# Reading a Charged Helical Surface: A Nanobody on a DUF72 Domain

The target is a bacterial DUF72 domain-containing protein, and the binder is a nanobody. The site poses a mixed chemical problem. Its helices carry many acidic and basic side chains, with a few aromatic and aliphatic groups among them, and a short nonpolar loop lies alongside. A binder must answer the charges with suitable partners and still find enough greasy surface to cover. No laboratory measurements were used: the structures and the binding effects alike are computational predictions.

Target sequence: MIYVGTSGFSYQDWKGHFYPEDIKNSEMLEYYSRHFNIVEVNYTYYALPSVRTISSLVRKSDGRVRFSLKAHRDITHSGSIPEGIFNDYIKGIEPITERGLLDAILVQFPWSFKYKSESLDVLRTIKEGFGELPVAVEFRNSSWDSDETANLLRELDLAYCIVDEPDIKGLMPLRLWVTSDFAYFRFHGRNKEKWYNHREAWERYDYLYTREELEEMAYLIRKTHEKVPKVLVFMNNHPLGKAVENARNMVELLSEEIAR

Starting nanobody sequence: QVQLVESGGGSVQAGGSLRLSCAASGVASSDYDMGWFRQAPGKQREFVAAIMSTGGKKYYADSVKGRFTITRDNAKNTMYLQMDSLKPEDTAVYYCNAIVEVQPGEWRFYWGQGTQVTVSS

This is the structural model for those sequences.
């Protein structure tokens, strides 16, 4: 089963591209759920999930959408993981987990998170904290680019998040590693010029993949699918609905393997 | 050490044909995928075709479907790209690629040095 969707769904600049021009924010997930059966939810990075907010996601999607949920920034970006945060997070997402709609927790680290003994301890703490929940890990720093990383993730049963992003020194390169019983892909776009040199953070993701670029990535997605029964694919190039356009292109390219 | 050596590049007029070869050496297993990529001046590298080791399944970019044929001779560890009905847009450096599983669920990418294909109108 290959699941293709977007990173986020609640974007104002998708009006007139994917959403009807007059769509209300409260209607976006229900509309999205008619076109895609998976989404990566990112607001959980800024605010811990609660039963109330997570129940709303399940209700608005009418149970048609599976979820990947981004870990809270205090887990990945704070330098000190608060006591009890994993239990609070897990409790908050119960409406999704109890319905079997959770495909992954995405643990995305900043570029400042480098390969060293303290960082390995953070990975072990995260695995212990989320327990049996499926976890994918995304690194930005190229210090993680080694066989030792792949071996550690495999030992901890943490899925390596395979990223497509600009080829820039110090940034994690494209690596095809399957370290768990599922594969996880994120497409950030290849906007080399704006990756660091931008006025607004969204500018780094302002990129429309060509058909040929997606054909290359579809080949790699199929390669991982030979090893694992589940592959999750998220387009994060969200400006002006480009993620939706490219997610649709990828669904067409993978039409014989795609989950419906 | 894994090495990929491309050959068969050259100049041809539009409508013509070329056959590229990629010889692989230094691979401990015959279980690896091979493919072709191309890069025109000032453009990003783009996928052309691939042949998987498992089942021999072939994939083609839409821009070359029906014109290019990828084949593989496992006895020689050599992959071929037959390029027919060539167009000026096919002008690029063509790179051979191999994806080798070095441990279970861990692949490494290997690249050749490239061979020039020039299609004149």
């Amino acid at each position: 089963m290959i699941y293709v969707g977007t990173s986020g769904f609640s974007y104002q600049d998708w009006k007139g591209h994917f959403y009807p021009e007059d769509i209300k924010n409260s209607e976006m997930l229900e509309y999205y759920s008619r076109h895609f059966n998976i989404v990566e939810v990112n607001y959980t990075y800024y605010a811990l999930p609660s039963v109330r907010t997570i129940s709303s996601l399940v209700r608005k999607s009418d149970g048609r959408v599976r979820f990947s949920l981004k870990a809270h920034r205090d887990i990945t970006h704070s330098g000190s993981i608060p006591e009890g945060i994993f239990n609070d997070y897990i409790k908050g997402i119960e409406p999704i987990t109890e319905r079997g709609l959770l495909d992954a927790i995405l643990v995305q680290f900043p570029w400042s998170f480098k390969y060293k003994s303290e960082s390995l301890d953070v990975l072990r703490t995260i695995k212990e904290g989320f327990g049996e929940l499926p976890v994918a890990v995304e690194f930005r720093n190229s210090s993680w680019d080694s066989d030792e990383t792949a071996n550690l993730l495999r030992e901890l049963d943490l899925a390596y998040c395979i990223v497509d992003e600009p080829d820039i020194k110090g940034l994690m390169p494209l690596r095809l590693w399957v370290t768990s019983d599922f594969a996880y892909f994120r497409f950030h776009g290849r906007n080399k010029e704006k990756w660091y040199n931008h006025r607004e953070a969204w500018e780094r993701y302002d990129y429309l993949y060509t058909r040929e670029e997606l054909e290359e990535m579809a080949y790699l997605i199929r390669k991982t699918h030979e090893k694992v029964p589940k592959v999750l694919v998220f387009m994060n190039n969200h400006p002006l609905g480009k993620a939706v356009e490219n997610a649709r292109n990828m669904v067409e390219l993978l039409s014989e393997e795609i989950a419906r | 050490q894994v090495q990929l050596v491309e050959s068969g590049g050259g100049s041809v007029q539009a409508g013509g044909s070329l056959r590229l070869s990629c010889a692989a050496s230094g691979v401990a297993s015959s279980d690896y995928d091979m493919g072709w990529f191309r890069q025109a001046p000032g453009k990003q590298r783009e996928f052309v075709a691939a042949i998987m080791s498992t089942g021999g399944k072939k994939y083609y970019a839409d821009s070359v479907k029906g014109r290019f044929t990828i084949t593989r001779d496992n006895a020689k560890n050599t992959m071929y790209l037959q390029m027919d009905s060539l167009k000026p847009e096919d002008t690029a450096v063509y790179y051979c690629n191999a994806i080798v599983e070095v441990q279970p669920g861990e692949w490494r990418f290997y690249w050749g040095q490239g061979t020039q294909v020039t299609v004149s109108s």

Residues are numbered sequentially along each chain. In the starting model, the nanobody's CDR2 lies against target residues Y219, R222 and K223. Its CDR3 runs along the target loop L176, W177 and V178 and reaches the helix bearing D147 and R154. Framework residues R45 and D62 form salt bridges with target E216 and R211. Each design below is compared with the parent, meaning the best design so far.

## The CDR2 edge and the CDR3 arm

The first design combines Y59V in CDR2 with R108F in CDR3. The double mutant should bind the target less avidly than the parent, by prediction. In the parent, Y59 packs against target R222 and R108 forms a salt bridge with target D147. V59 and F108 hardly touch those partners. A smaller side chain and an uncharged one probably both cost something, but the pair cannot be separated. The parent stays as it was.

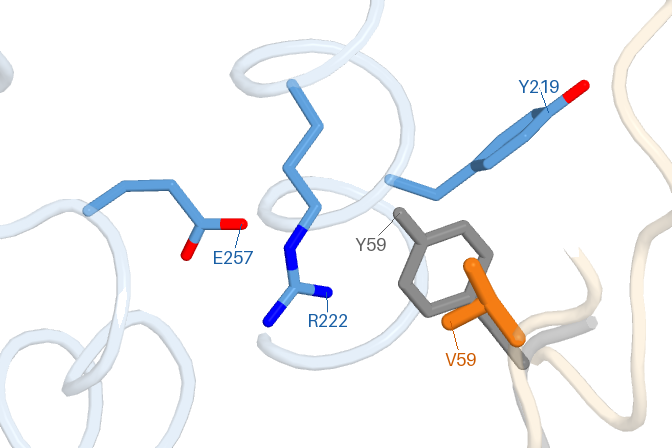
Y59V beside target residues Y219, R222 and E257, with the old side chain in gray, the new one in orange and the target in blue. Throughout, dashed lines are the polar contacts of just the one model drawn; the text goes by what most predictions agree on, which may be fewer bonds.

The next substitution is E106I, in CDR3. The prediction for this design is that it binds the target far better than the parent. E106 packs on target W177 but also sits near D147, a residue of the same charge. I106 keeps W177 and adds packing on D147 and A150, while neighbouring Q103 gains hydrogen bonds to D147 and N151. Removing a negative charge from an acidic neighbour, and putting a nonpolar group there, likely explains the gain. E106I is carried forward.

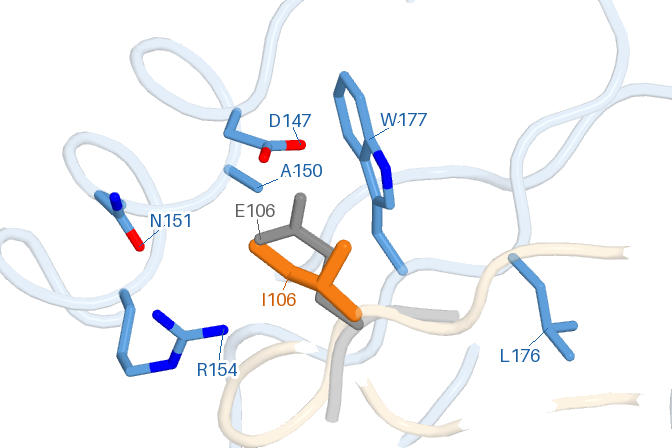
E106I among target residues D147, A150, N151, R154, L176 and W177.

Y59P returns to CDR2. With this substitution, interaction with the target is predicted to be disfavoured. In the new parent, Y59 packs on target R222 and hydrogen-bonds to E257. P59 has neither contact and only grazes Y219. New hydrogen bonds from D33 to Y219 and from T54 to E226 do not appear to compensate. Proline, small and without a hydroxyl, is probably a poor stand-in for tyrosine here. The parent is kept.

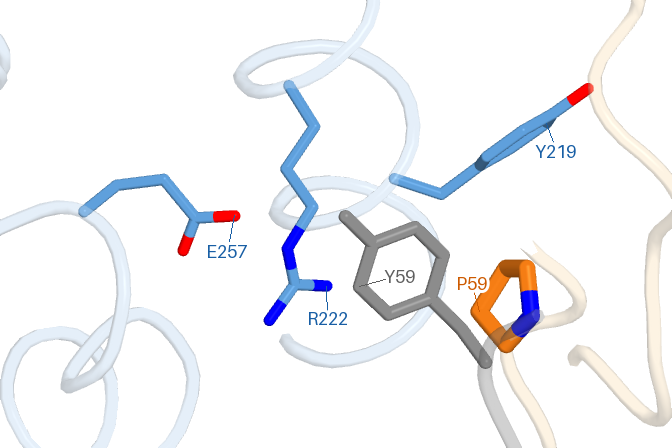
Y59P beside target residues Y219, R222 and E257.

P104D places an acid in CDR3. This mutant should bind the target about as avidly as the parent, according to the model. The backbone at 104 keeps its hydrogen bond to target R154, and D104 adds a salt bridge with K227. That lysine already pairs with the nanobody's E101, so the second acid may be largely redundant. The parent does not change.

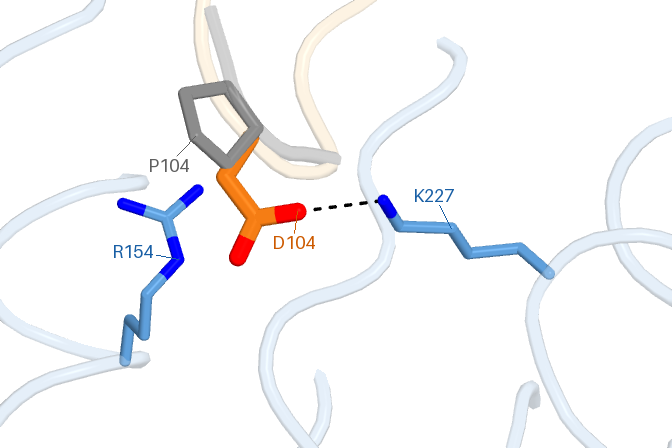
P104D with target residues R154 and K227.

## The centre of CDR2

M52Q in CDR2 is joined by I106K in CDR3. The prediction for this pair is that it binds the target far worse. M52 packs on target Y219, R222 and K223; Q52 gives up that packing for a hydrogen bond to E226. K106 gains a salt bridge with D147 and still packs on W177, but A150 is no longer covered and Q103 loses both its hydrogen bonds. Polar groups have replaced nonpolar ones at two places, which may be the common fault, though the share of each is unknown. The parent remains.

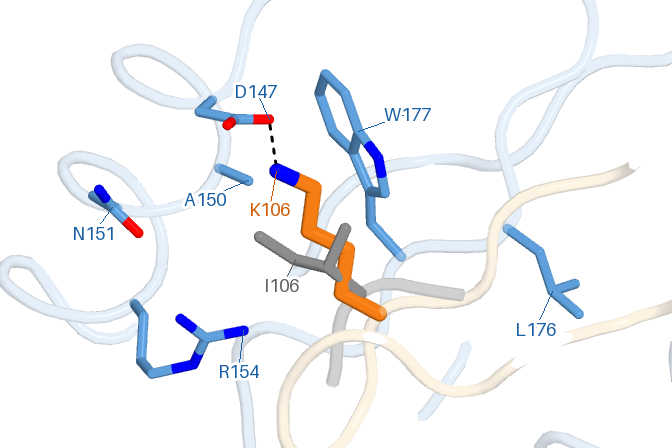
I106K among target residues D147, A150, N151, R154, L176 and W177.

Y59F removes only a hydroxyl from the CDR2 tyrosine. Under this substitution, interaction with the target is predicted to be disfavoured. F59 still packs on target R222, but the hydrogen bond to E257 is gone, as is one from Q103 to D147. Since the aromatic ring is retained, the missing hydroxyl is the likeliest cause. Y59 stays in the parent.

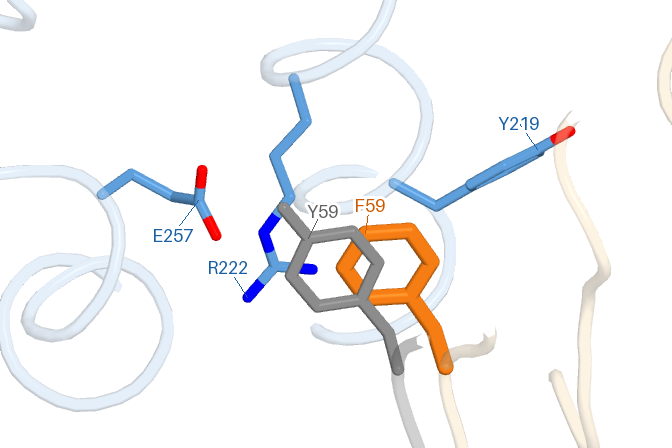
Y59F beside target residues Y219, R222 and E257.

M52F in CDR2 is paired with I99L in CDR3. The double mutant should, by prediction, bind the target more avidly than the parent. F52 holds the packing of M52 on target Y219, R222 and K223 and extends it to E226. L99 keeps Y219 and adds L176 and K223. Broader nonpolar contact at both positions is a reasonable explanation, but neither substitution can claim the gain alone. Both are carried forward.

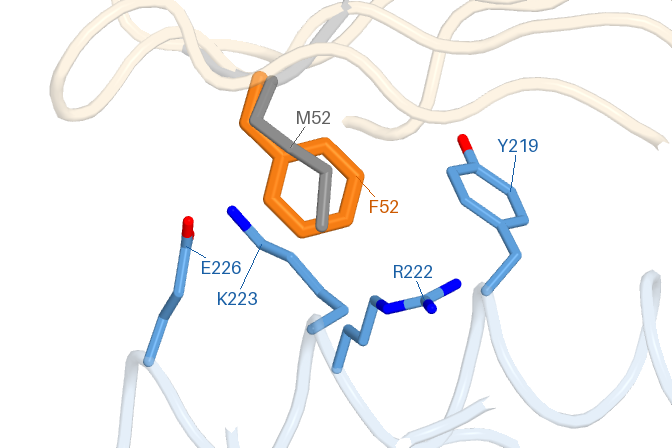
M52F with target residues Y219, R222, K223 and E226.

F52I and Y59E alter two CDR2 positions together. The model's verdict on this design is that it binds the target far worse. F52 spans Y219, R222, K223 and E226 on the target, whereas I52 reaches only Y219. E59 forms a salt bridge with R222 in place of the tyrosine's packing. The charge match evidently does not rescue the pair, and the loss of aromatic surface is a plausible reason. The parent is retained.

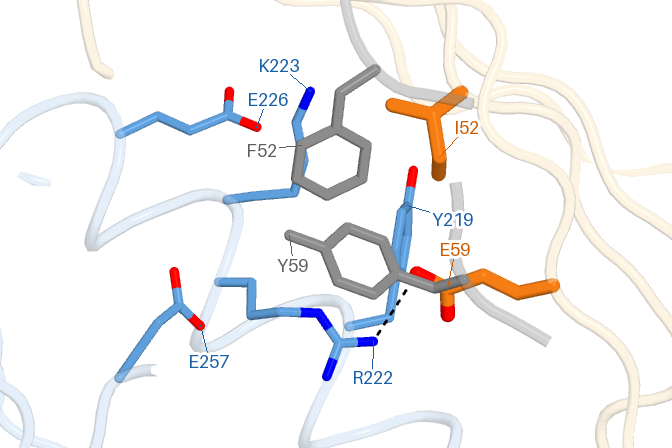
F52I and Y59E with target residues Y219, R222, K223, E226 and E257.

F52M restores the earlier CDR2 residue and comes with G105Y in CDR3. With both in place, interaction with the target is predicted to be strongly disfavoured. M52 packs on target Y219 and R222 but no longer on K223 or E226. Y105 keeps the backbone hydrogen bond to V178 and gains packing on R154, V178 and K227. The added contacts at 105 give no hint of so large a drop, and the listed changes do not fully explain it. The parent stands.

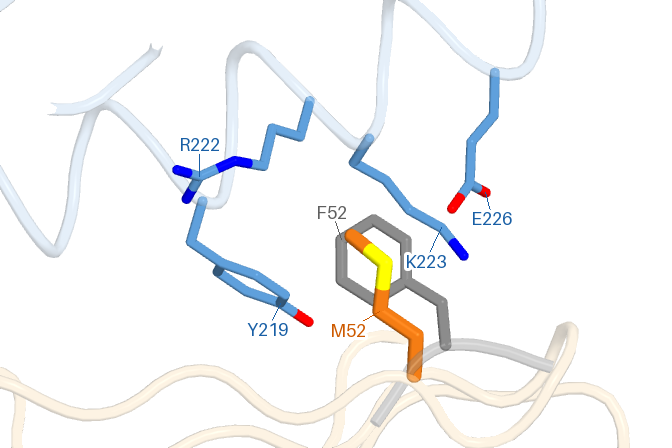
F52M with target residues Y219, R222, K223 and E226.

## CDR1 and the length of CDR3

D33P in CDR1 is combined with R108Y in CDR3. This mutant should bind the target far less avidly than the parent, again by prediction. D33 forms a salt bridge with target K223, and P33 keeps only packing there. Y108 packs on D147 and hydrogen-bonds to it, but the salt bridge made by R108 is absent. Losing two opposite-charge pairings probably matters, though the design does not say which loss weighs more. Neither substitution is adopted.

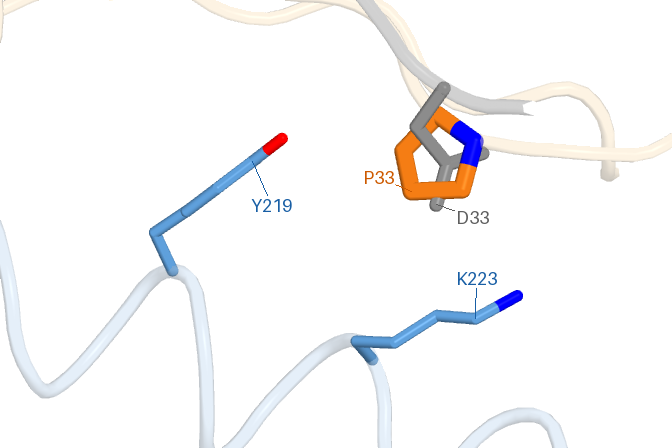
D33P with target residues Y219 and K223.

P104R puts a base where an acid was tried earlier. The prediction here is that the design binds the target about the same. The backbone hydrogen bond to target R154 survives, and the new side chain packs on R154 despite the like charge. Packing and repulsion may roughly cancel. P104 remains in the parent.

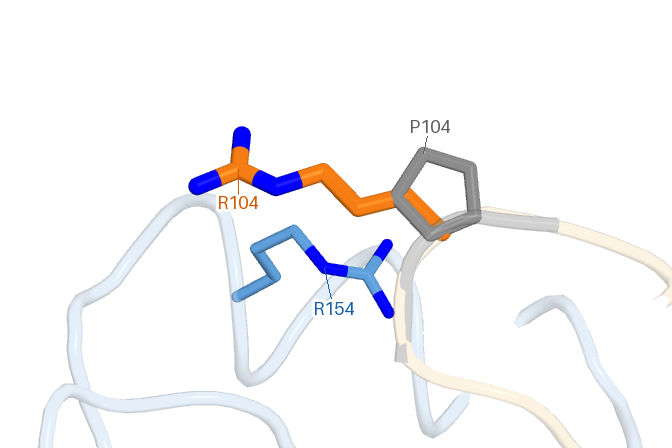
P104R beside target residue R154.

W107M and F109Q change two CDR3 residues. With this pair, interaction with the target is predicted to be favoured over the parent. M107 keeps the tryptophan's packing on target L176, V178, K223 and K227 and its backbone hydrogen bond to L176; Q109 still packs on L220. Elsewhere, G35 and T54 gain hydrogen bonds to Y219 and E226, while a few contacts of F47, L99 and Q103 disappear. With such mixed changes, the contacts do not settle the cause. Both substitutions enter the parent.

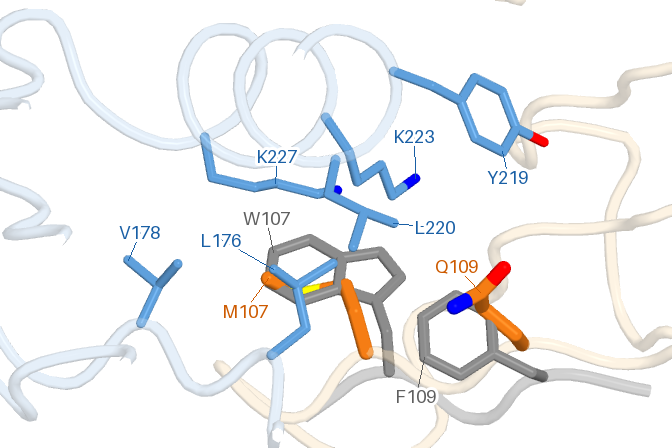
W107M and F109Q with target residues L176, V178, Y219, L220, K223 and K227.

Q103Y follows, also in CDR3. The mutant should bind the target just as the parent does, on the model's estimate. Q103 hydrogen-bonds to target D147; Y103 packs on it instead, and G35 loses its backbone hydrogen bond to Y219. One modest contact with D147 seems to replace another. Q103 is kept.

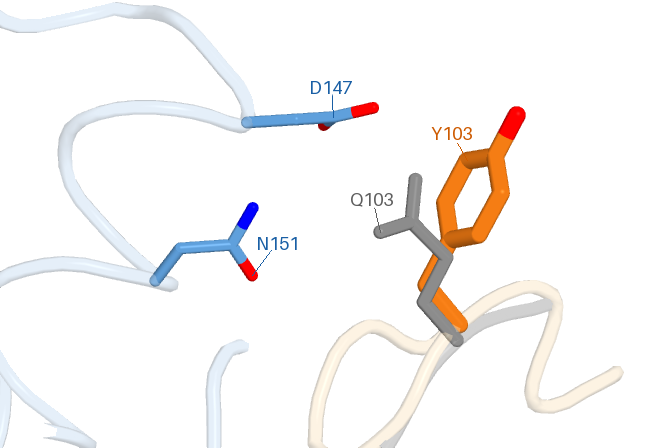
Q103Y with target residues D147 and N151.

F52W in CDR2 is tested with G105V in CDR3. This design is predicted to bind the target far worse. W52 retains all the phenylalanine's packing and adds a hydrogen bond to E226. V105 keeps its backbone hydrogen bond to V178 and packs on A150, R154, V178 and T179. However, the hydrogen bonds from T54 to E226 and from the G35 backbone to Y219 are lost. Those losses may contribute, but the contacts do not account for the size of the effect. The parent is unchanged.

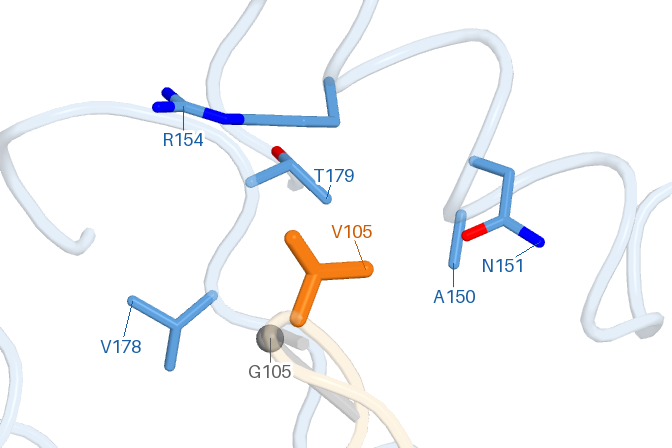
G105V with target residues A150, N151, R154, V178 and T179.

D31Q exchanges a CDR1 acid for a neutral side chain. Under this substitution, interaction with the target is predicted to be unaffected. D31 hardly meets target K227, and Q31 hardly meets K223. A residue so little engaged probably has little to lose. D31 remains.

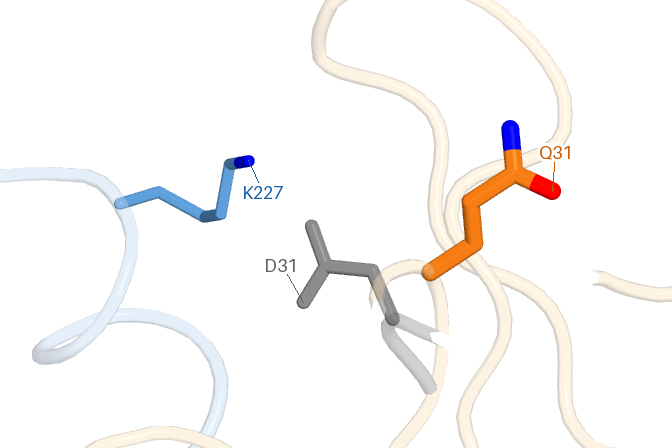
D31Q near target residue K227.

## The assembled interface

The best design overall carries E106I, M52F, I99L, W107M and F109Q, and is predicted to bind far better than the starting nanobody.

Final nanobody sequence: QVQLVESGGGSVQAGGSLRLSCAASGVASSDYDMGWFRQAPGKQREFVAAIFSTGGKKYYADSVKGRFTITRDNAKNTMYLQMDSLKPEDTAVYYCNALVEVQPGIMRQYWGQGTQVTVSS

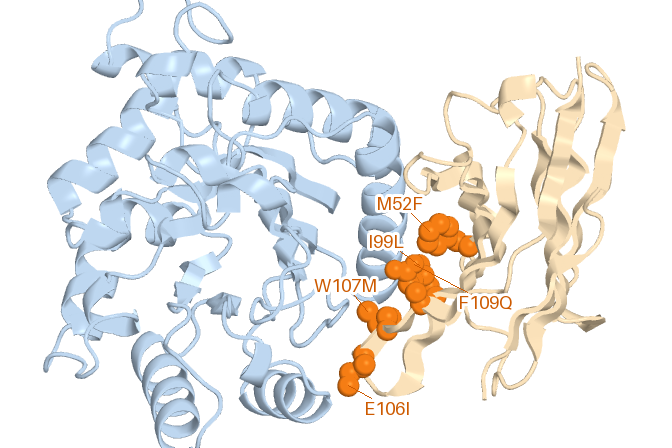
The whole final complex, with the target in pale blue, the nanobody in pale orange and the side chains that differ from the start as orange spheres.

## What this target wants from a binder

The predictions favor a nonpolar residue at 106, over target A150 and W177 and beside D147. Isoleucine clearly surpasses glutamate there; lysine fared badly, though only alongside M52Q. At 59 they favor tyrosine, whose ring meets R222 and whose hydroxyl can reach E257. Phenylalanine and proline each fall short alone, and valine and glutamate do so in company.

At 52, a broad aromatic residue looks suitable against Y219, R222, K223 and E226. Phenylalanine arrived with I99L, however, and every alternative was tested with a second change, so the preference is provisional. G105 is best left alone: both designs that replaced it did much worse, although each also altered 52.

Charge should be matched where the target offers it: D33 to K223, R108 to D147. Substitutions at these positions were tried only in pairs, so their individual worth is unproven. M107 and Q109 are favored together, for reasons the contacts leave open. Positions 31, 103 and 104 tolerate the changes tried, and so offer room for other design needs. Above all, avoid setting an acid beside D147, and do not expect a new salt bridge to make up for lost packing.